The target was a thioredoxin domain-containing protein from the unclassified Closterium peracerosum-strigosum-littorale complex.

Target sequence, possibly a single domain: MPGVTNVTSKEQWAEILAGANDDGRTVIVNFTTQRCGASKMISPTFEGFSNKYTDLVFLQVDVDTVENVAEECSISATPTFQVFQGGVKVAELVGARKENLEAFIKRNN

Starting nanobody, numbered sequentially along the chain: DVQLQESGGGLVQAGGSLRLSCAASGSTFSMVLMGWWRQAPGKEREFVARINFRGKVRLADSVKGRFTISIDSAENTLALQMNRLKPEDTAVYYCFAVPFMIYWGQGTQVTVSS

Predicted complex (target, then binder):
């Protein structure tokens, strides 16, 4: 809730993306899976950044449970992080390195 | 891929009405919601209205009670009924649709004269 929103449907995804666009807020998405150790290890770090970068909308999408969103966002590896501004994807980071994730967030804020 | 075509804009006197339409087309279309933004000269774009495929509506406060949004999901056609128009409603109105990212139309001009 306060930090990271778990997206459970395409409808929720669309409403969140439209709402963030209404507010002029940048969205960052963690495409993750329970089957991936690297994804599970980076998730607490992603959550920590959600409390630090409060101007951003932080989402998490489980690629196994919300397959349609993951497929349409062209996700082929986890973790993958994508940034949306103005309703369009503007950046992508593949992999679980914590240093890379914070730099990625900062340059897309 | 989604293609959006707006229509119905034009010149109208204050207090009048216009109905905008937006037709969505493309290959396989899995639209979740559609809506309208507008941009007045020298101003930033502002949200007007949106509707999801289940009929849930959101309207900007500035248009509540005057504008009505509807969607024909069978034809993927969005409509915006604009009543009691004011000069401050003058803008280019953009249709948008959201499958996984936002797609935008080219816009239609609405001009409200006093």

All structures and binding outcomes described here came from computational prediction, not measurement.

In round 1, p.Leu33Val + p.Arg58Lys + p.Pro99Ser was predicted to help binding. The starting nanobody had no reliable placement on the target, whereas this variant settled against its helical surface. Lys58 in CDR2 formed a salt bridge with target Asp22. Val33 in CDR1 grazed target Glu15 and Ala18, and Ser99 in CDR3 brushed target Lys10, Trp13 and Ala14. Removing proline may have freed the loop backbone, although no substitution could be credited individually. The variant became the template, the running best on which subsequent rounds were built.

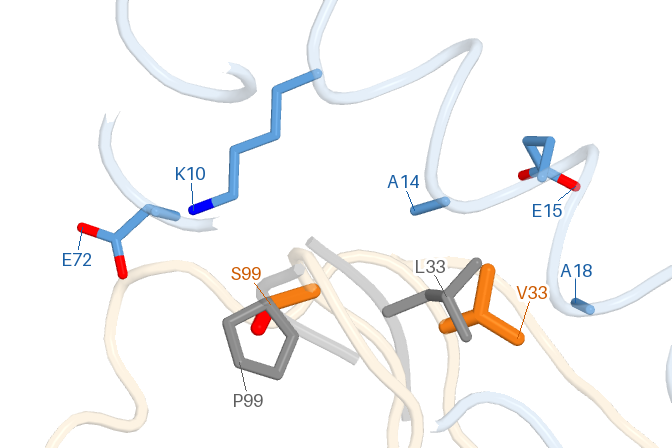
Close-up of p.Leu33Val and p.Pro99Ser near target Lys10, Ala14, Glu15, Ala18 and Glu72, with old side chains gray, new ones orange and target residues blue. In every panel, a dashed line is a polar contact in that particular model; only those that persist from model to model count as bonds in the text.

Round 2 tested p.Phe100Gln, which was computed to be affinity-lowering. In the template, CDR3 residue Phe100 packed against target Glu72 and made a backbone hydrogen bond to target Trp13. With glutamine, the complex could no longer be placed with confidence. A flexible polar amide was probably a poor replacement for the ring's nonpolar surface. The template was kept.

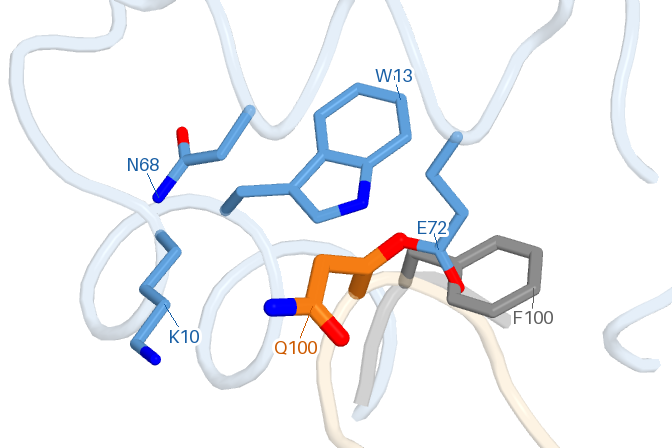
Close-up of p.Phe100Gln with target Lys10, Trp13, Asn68 and Glu72.

Carrying p.Ser30Trp + p.Arg50His + p.Ser99Ile + p.Phe100Tyr, the round 3 binder was expected to attach much less firmly. No dependable pose remained. Arg50 in CDR2 had formed salt bridges with target Glu15 and Asp22 while packing on Ala18 and Asp22, a role that the shorter, mostly neutral histidine would struggle to fill. Ser30 in CDR1 had hydrogen-bonded to target Lys10, and CDR3 positions 99 and 100 both gained bulk. Any of these changes could have contributed, and all were discarded.

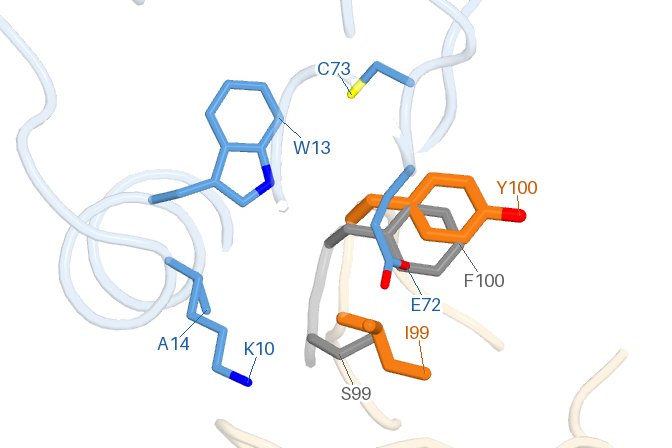
Close-up of p.Phe100Tyr and p.Ser99Ile with target Lys10, Trp13, Ala14, Glu72 and Cys73.

For round 4, p.Ser30Arg + p.Ser99Gly + p.Phe100Leu, the modelled effect on binding was strongly unfavorable. The binder lost its defined position. Arginine put a positive charge where Ser30 had bonded to the positive target Lys10, glycine could have loosened CDR3, and leucine reshaped the side chain lying against target Glu72. These possibilities could not be separated, and the template stood.

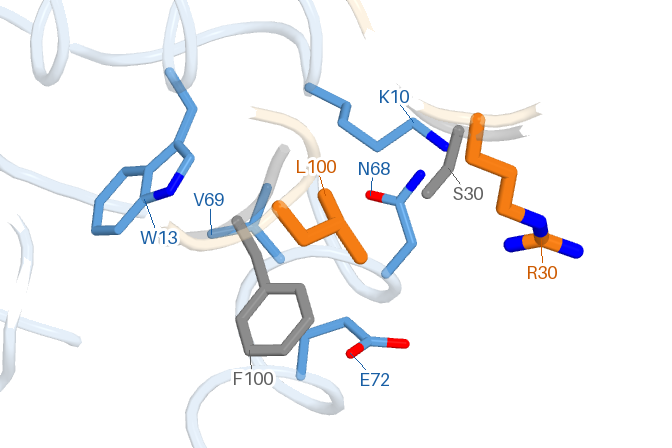
Close-up of p.Phe100Leu and p.Ser30Arg with target Lys10, Trp13, Asn68, Val69 and Glu72.

Swapping in p.Asn52Gly in round 5 left predicted binding about equal to the template's. Asn52 in CDR2 had hydrogen-bonded to target Glu15, which glycine only skimmed. Binder Ser30 also lost its bond to target Lys10, and Arg50 its packing on target Asp22. In exchange, binder Phe53 gained a backbone hydrogen bond to Glu15, and Val98 packed on target Leu17. The gains apparently offset the losses, suggesting that the asparagine was dispensable. With no net advantage, the substitution was not adopted.

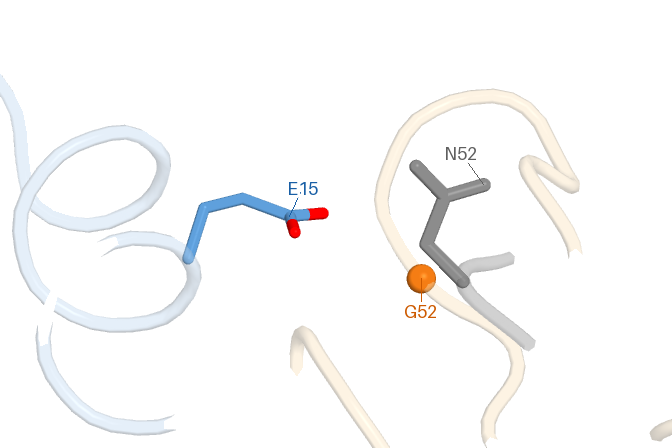
Close-up of p.Asn52Gly with target Glu15.

The round 6 variant, p.Val33Ile + p.Arg50Leu + p.Val98Pro + p.Phe100Tyr, was predicted to bind far worse. It yielded no convincing complex. Leucine could not reproduce the salt bridges from Arg50 to target Glu15 and Asp22, and proline constrained the CDR3 backbone where Val98 had rested on target Ala14. Isoleucine enlarged a side chain close to target Ala18, while tyrosine added a hydroxyl to the Phe100 ring. The charge loss was a plausible cause, but it was not isolated. Nothing was carried forward.

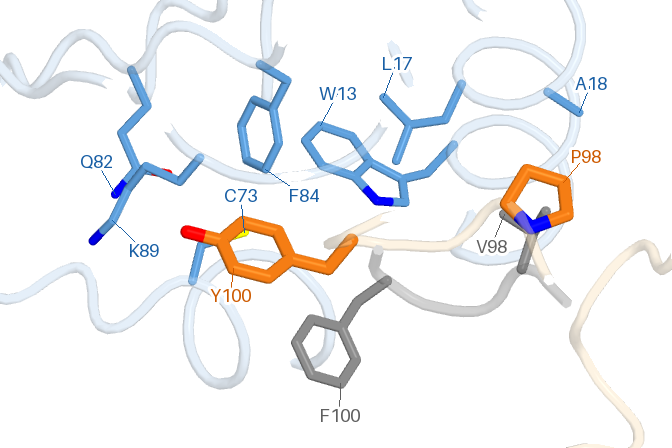
Close-up of p.Phe100Tyr and p.Val98Pro, with the variant laid onto the earlier design's pose, showing target Trp13, Leu17, Ala18, Cys73, Gln82, Phe84 and Lys89.

In round 7, p.Ser30Tyr + p.Ile102Asn appeared from the prediction to hurt binding badly. Ile102 in CDR3 had packed on target Asn21 and the loop residue Gly87, and its main chain had hydrogen-bonded to that of Gly87. Asparagine offered less nonpolar surface for this packing, while tyrosine placed a large ring where Ser30 had met target Lys10. The pose became uncertain, and both substitutions were dropped.

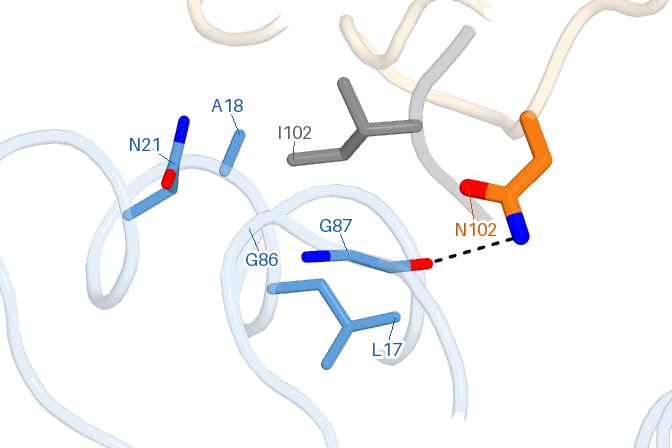
Close-up of p.Ile102Asn with target Leu17, Ala18, Asn21, Gly86 and Gly87.

Round 8 introduced p.Phe29Ser + p.Met101Arg, computed to be affinity-enhancing. Phe29 in CDR1 had made no consistent target contact, and serine only brushed target Lys10. Arg101 in CDR3 lightly touched target Leu17, Gly87 and Val88, just as methionine had, and binder Ser30 lost its hydrogen bond to Lys10. These contacts did not explain the gain, though an added positive charge may have suited the acidic surface nearby. This variant became the template.

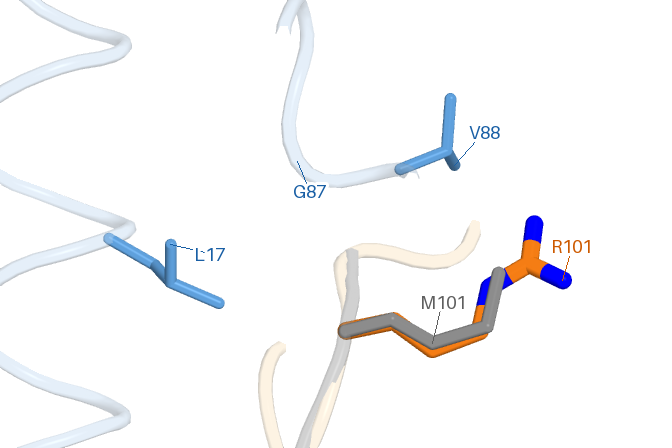
Close-up of p.Met101Arg with target Leu17, Gly87 and Val88.

With p.Ser30Glu + p.Arg50Val + p.Asn52Arg + p.Lys58Asn, the round 9 binder was expected to hold the target far more loosely. Its placement became unreliable. Arg50 and Lys58, which had both formed salt bridges with target Asp22, were neutralized together. A new arginine replacing Asn52, the hydrogen-bond partner of target Glu15, did not rescue the variant, hinting that the location of a charge mattered. The effect of glutamate near target Lys10 could not be read separately. The set was rejected.

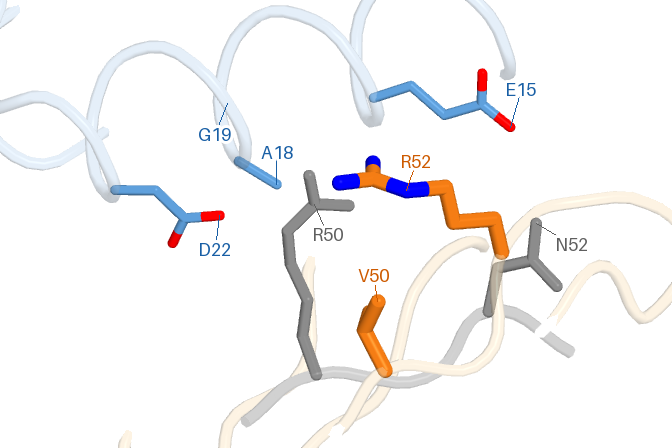
Close-up of p.Arg50Val and p.Asn52Arg with target Glu15, Ala18, Gly19 and Asp22.

The computed effect of round 10, p.Arg50Phe + p.Arg101Ser, was also highly unfavorable for binding. Phenylalanine preserved bulk at position 50 but could not pair with the carboxylates of target Glu15 and Asp22. Serine removed a second positive charge, along with the reach toward target Leu17, Gly87 and Val88. No trustworthy pose emerged, consistent with a need for charge complementarity, and the template was retained.

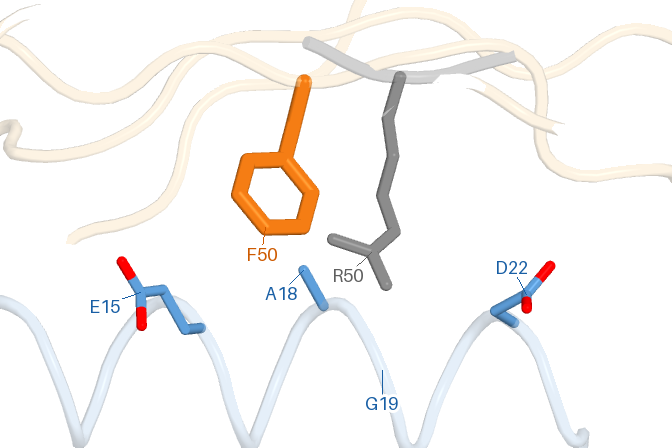
Close-up of p.Arg50Phe with target Glu15, Ala18, Gly19 and Asp22.

Swapping in p.Ser30Val + p.Ile102Val in round 11 gave a weaker predicted binder. Here the pose survived. Val30 made a backbone hydrogen bond to target Lys10, which serine had only grazed. Val102 kept the main-chain bond and packing with target Gly87, but no longer packed on target Asn21. The shorter side chain may have cost more than the new bond supplied, although the two were not tested apart. Neither was kept.

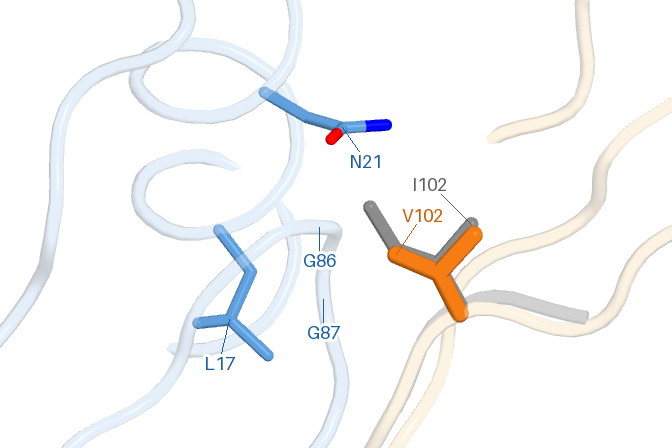
Close-up of p.Ile102Val with target Leu17, Asn21, Gly86 and Gly87.

The p.Ser30Asn + p.Phe100Gln variant of round 12 bound much worse in the prediction. In this template, Phe100 packed among target Lys10, Asn68, Val69 and Glu72 and kept its backbone bond to Trp13, whereas Ser30 had only a glancing contact with Lys10. The variant had no well-defined pose. Because glutamine alone had unsettled the complex in round 2, it was the likelier cause. The template was unchanged.

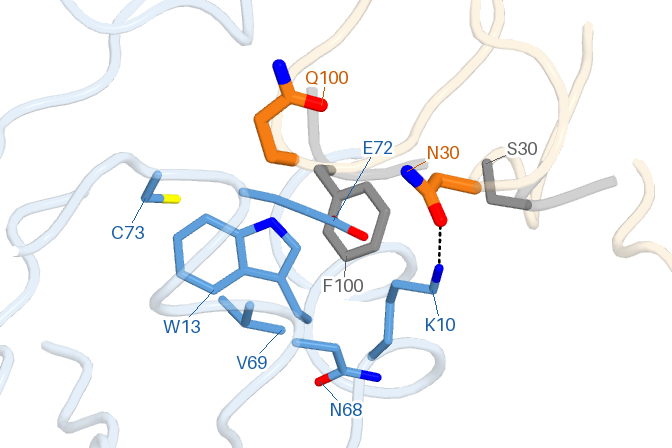
Close-up of p.Phe100Gln and p.Ser30Asn with target Lys10, Trp13, Asn68, Val69, Glu72 and Cys73.

In round 13, p.Arg50Gln + p.Val98Phe + p.Ser99Thr + p.Ile102Val was modelled as sharply detrimental to binding. Glutamine could offer hydrogen bonds to target Glu15 and Asp22, but lacked arginine's charge. In CDR3, phenylalanine may have crowded target Ala14, threonine added a branch beside target Trp13, and valine shortened the side chain that had reached target Asn21. The complex was left unresolved, so blame could not be assigned, and the set was discarded.

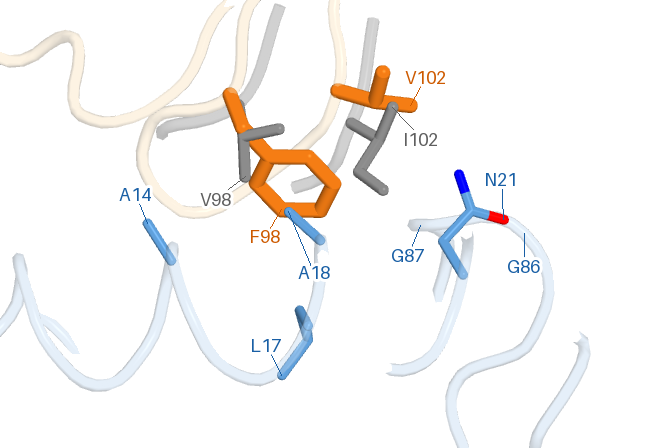
Close-up of p.Val98Phe and p.Ile102Val with target Ala14, Leu17, Ala18, Asn21, Gly86 and Gly87.

Round 14 tested p.Phe100Leu alone, and it was computed to be strongly affinity-lowering. The packing of Phe100 on target Lys10, Asn68, Val69 and Glu72 gave way to an uncertain pose. Leucine is also hydrophobic, but smaller and branched, so in this template the fit seemed to depend on size or shape as well. Phenylalanine stayed.

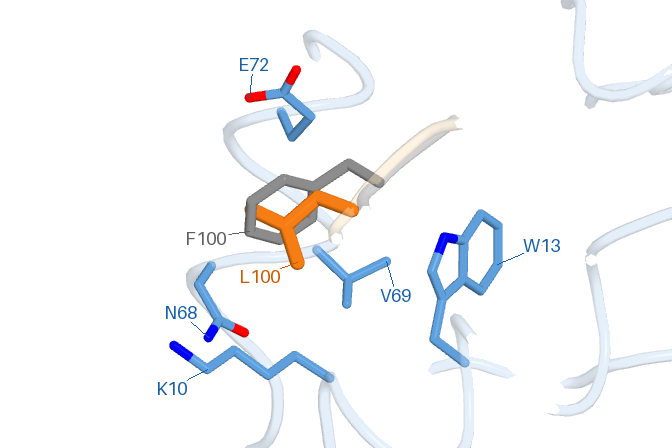
Close-up of p.Phe100Leu with target Lys10, Trp13, Asn68, Val69 and Glu72.

Carrying p.Ser30Asp, the round 15 binder was predicted to attach more firmly. Where serine had only brushed target Lys10, aspartate packed against it and formed a salt bridge. As the sole substitution, it could be credited with the gain, most likely because its short acidic side chain complemented the lysine's positive charge. It was carried into the template.

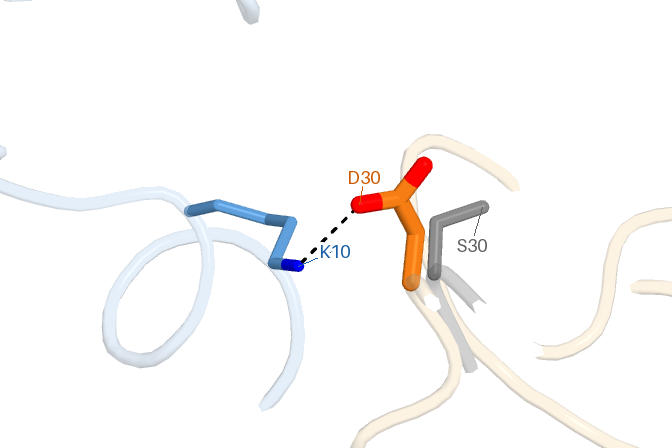
Close-up of p.Ser30Asp with target Lys10.

For round 16, p.Met31Phe + p.Lys56Glu + p.Phe100Leu + p.Ile102Met, the predicted effect on binding was favorable. Neither CDR1 position 31 nor CDR2 position 56 had a steady target contact before or after. Leu100 reproduced phenylalanine's packing and backbone bond, and Met102 packed on target Asn21 and Gly87 as isoleucine had. Elsewhere, binder Val32, Val33 and Phe53 gained packing on target Lys10, Glu15 and Glu11, respectively. Asp30 lost its packing and salt bridge with Lys10, and Arg50 its bridge to Glu15.

The binder seemed to have reseated slightly, trading charge pairs for packing. Leucine, damaging in round 14, was thus tolerated in a different sequence context, though which companion change allowed this was unknown. All four substitutions were carried forward.

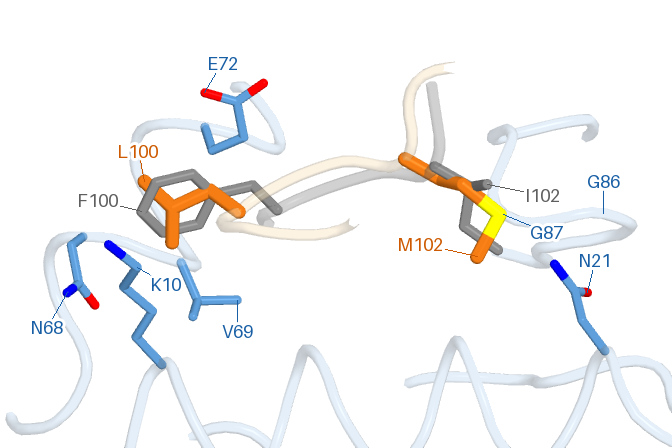
Close-up of p.Phe100Leu and p.Ile102Met with target Lys10, Asn21, Asn68, Val69, Glu72, Gly86 and Gly87.

The round 16 variant was the best overall, with a confidently modelled interface and far better predicted binding than the start. It combined the substitutions from rounds 1, 8, 15 and 16.

Final nanobody: DVQLQESGGGLVQAGGSLRLSCAASGSTSDFVVMGWWRQAPGKEREFVARINFRGEVKLADSVKGRFTISIDSAENTLALQMNRLKPEDTAVYYCFAVSLRMYWGQGTQVTVSS

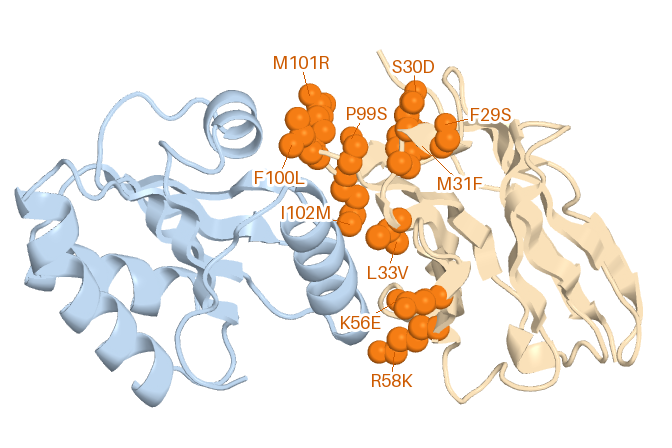
The whole final complex, with the target pale blue, the binder pale orange and side chains that differ from the start shown as orange spheres.

Taken together, the predictions favored positive side chains facing the target's acidic residues. In the final model, binder Arg50 and Lys58 paired with target Asp22, Arg54 with Glu15, and Arg101 with Glu72. Every variant that replaced Arg50 fared far worse, although each carried other substitutions. Near target Lys10 the preference was for the opposite charge: Asp30 helped on its own, even though its salt bridge did not persist.

Around these charges, the predictions favored closely fitted nonpolar side chains. Binder Val32, Val33 and Val98 covered the helical face bearing target Ala14 and Ala18, Phe53 lay on target Glu11, and framework Trp37 and Phe47 rested on target Asn21 and Asp22. Position 100 called for a hydrophobic residue among target Lys10, Asn68, Val69 and Glu72, with a backbone bond to Trp13: phenylalanine, or leucine only in the final context. Position 102 was best served by isoleucine or methionine, able to reach both target Asn21 and Gly87.

The predictions argued against glutamine at position 100 and, less conclusively because these changes came in combinations, against neutralizing Arg50, shortening residue 102, or placing bulky or positive side chains at position 30.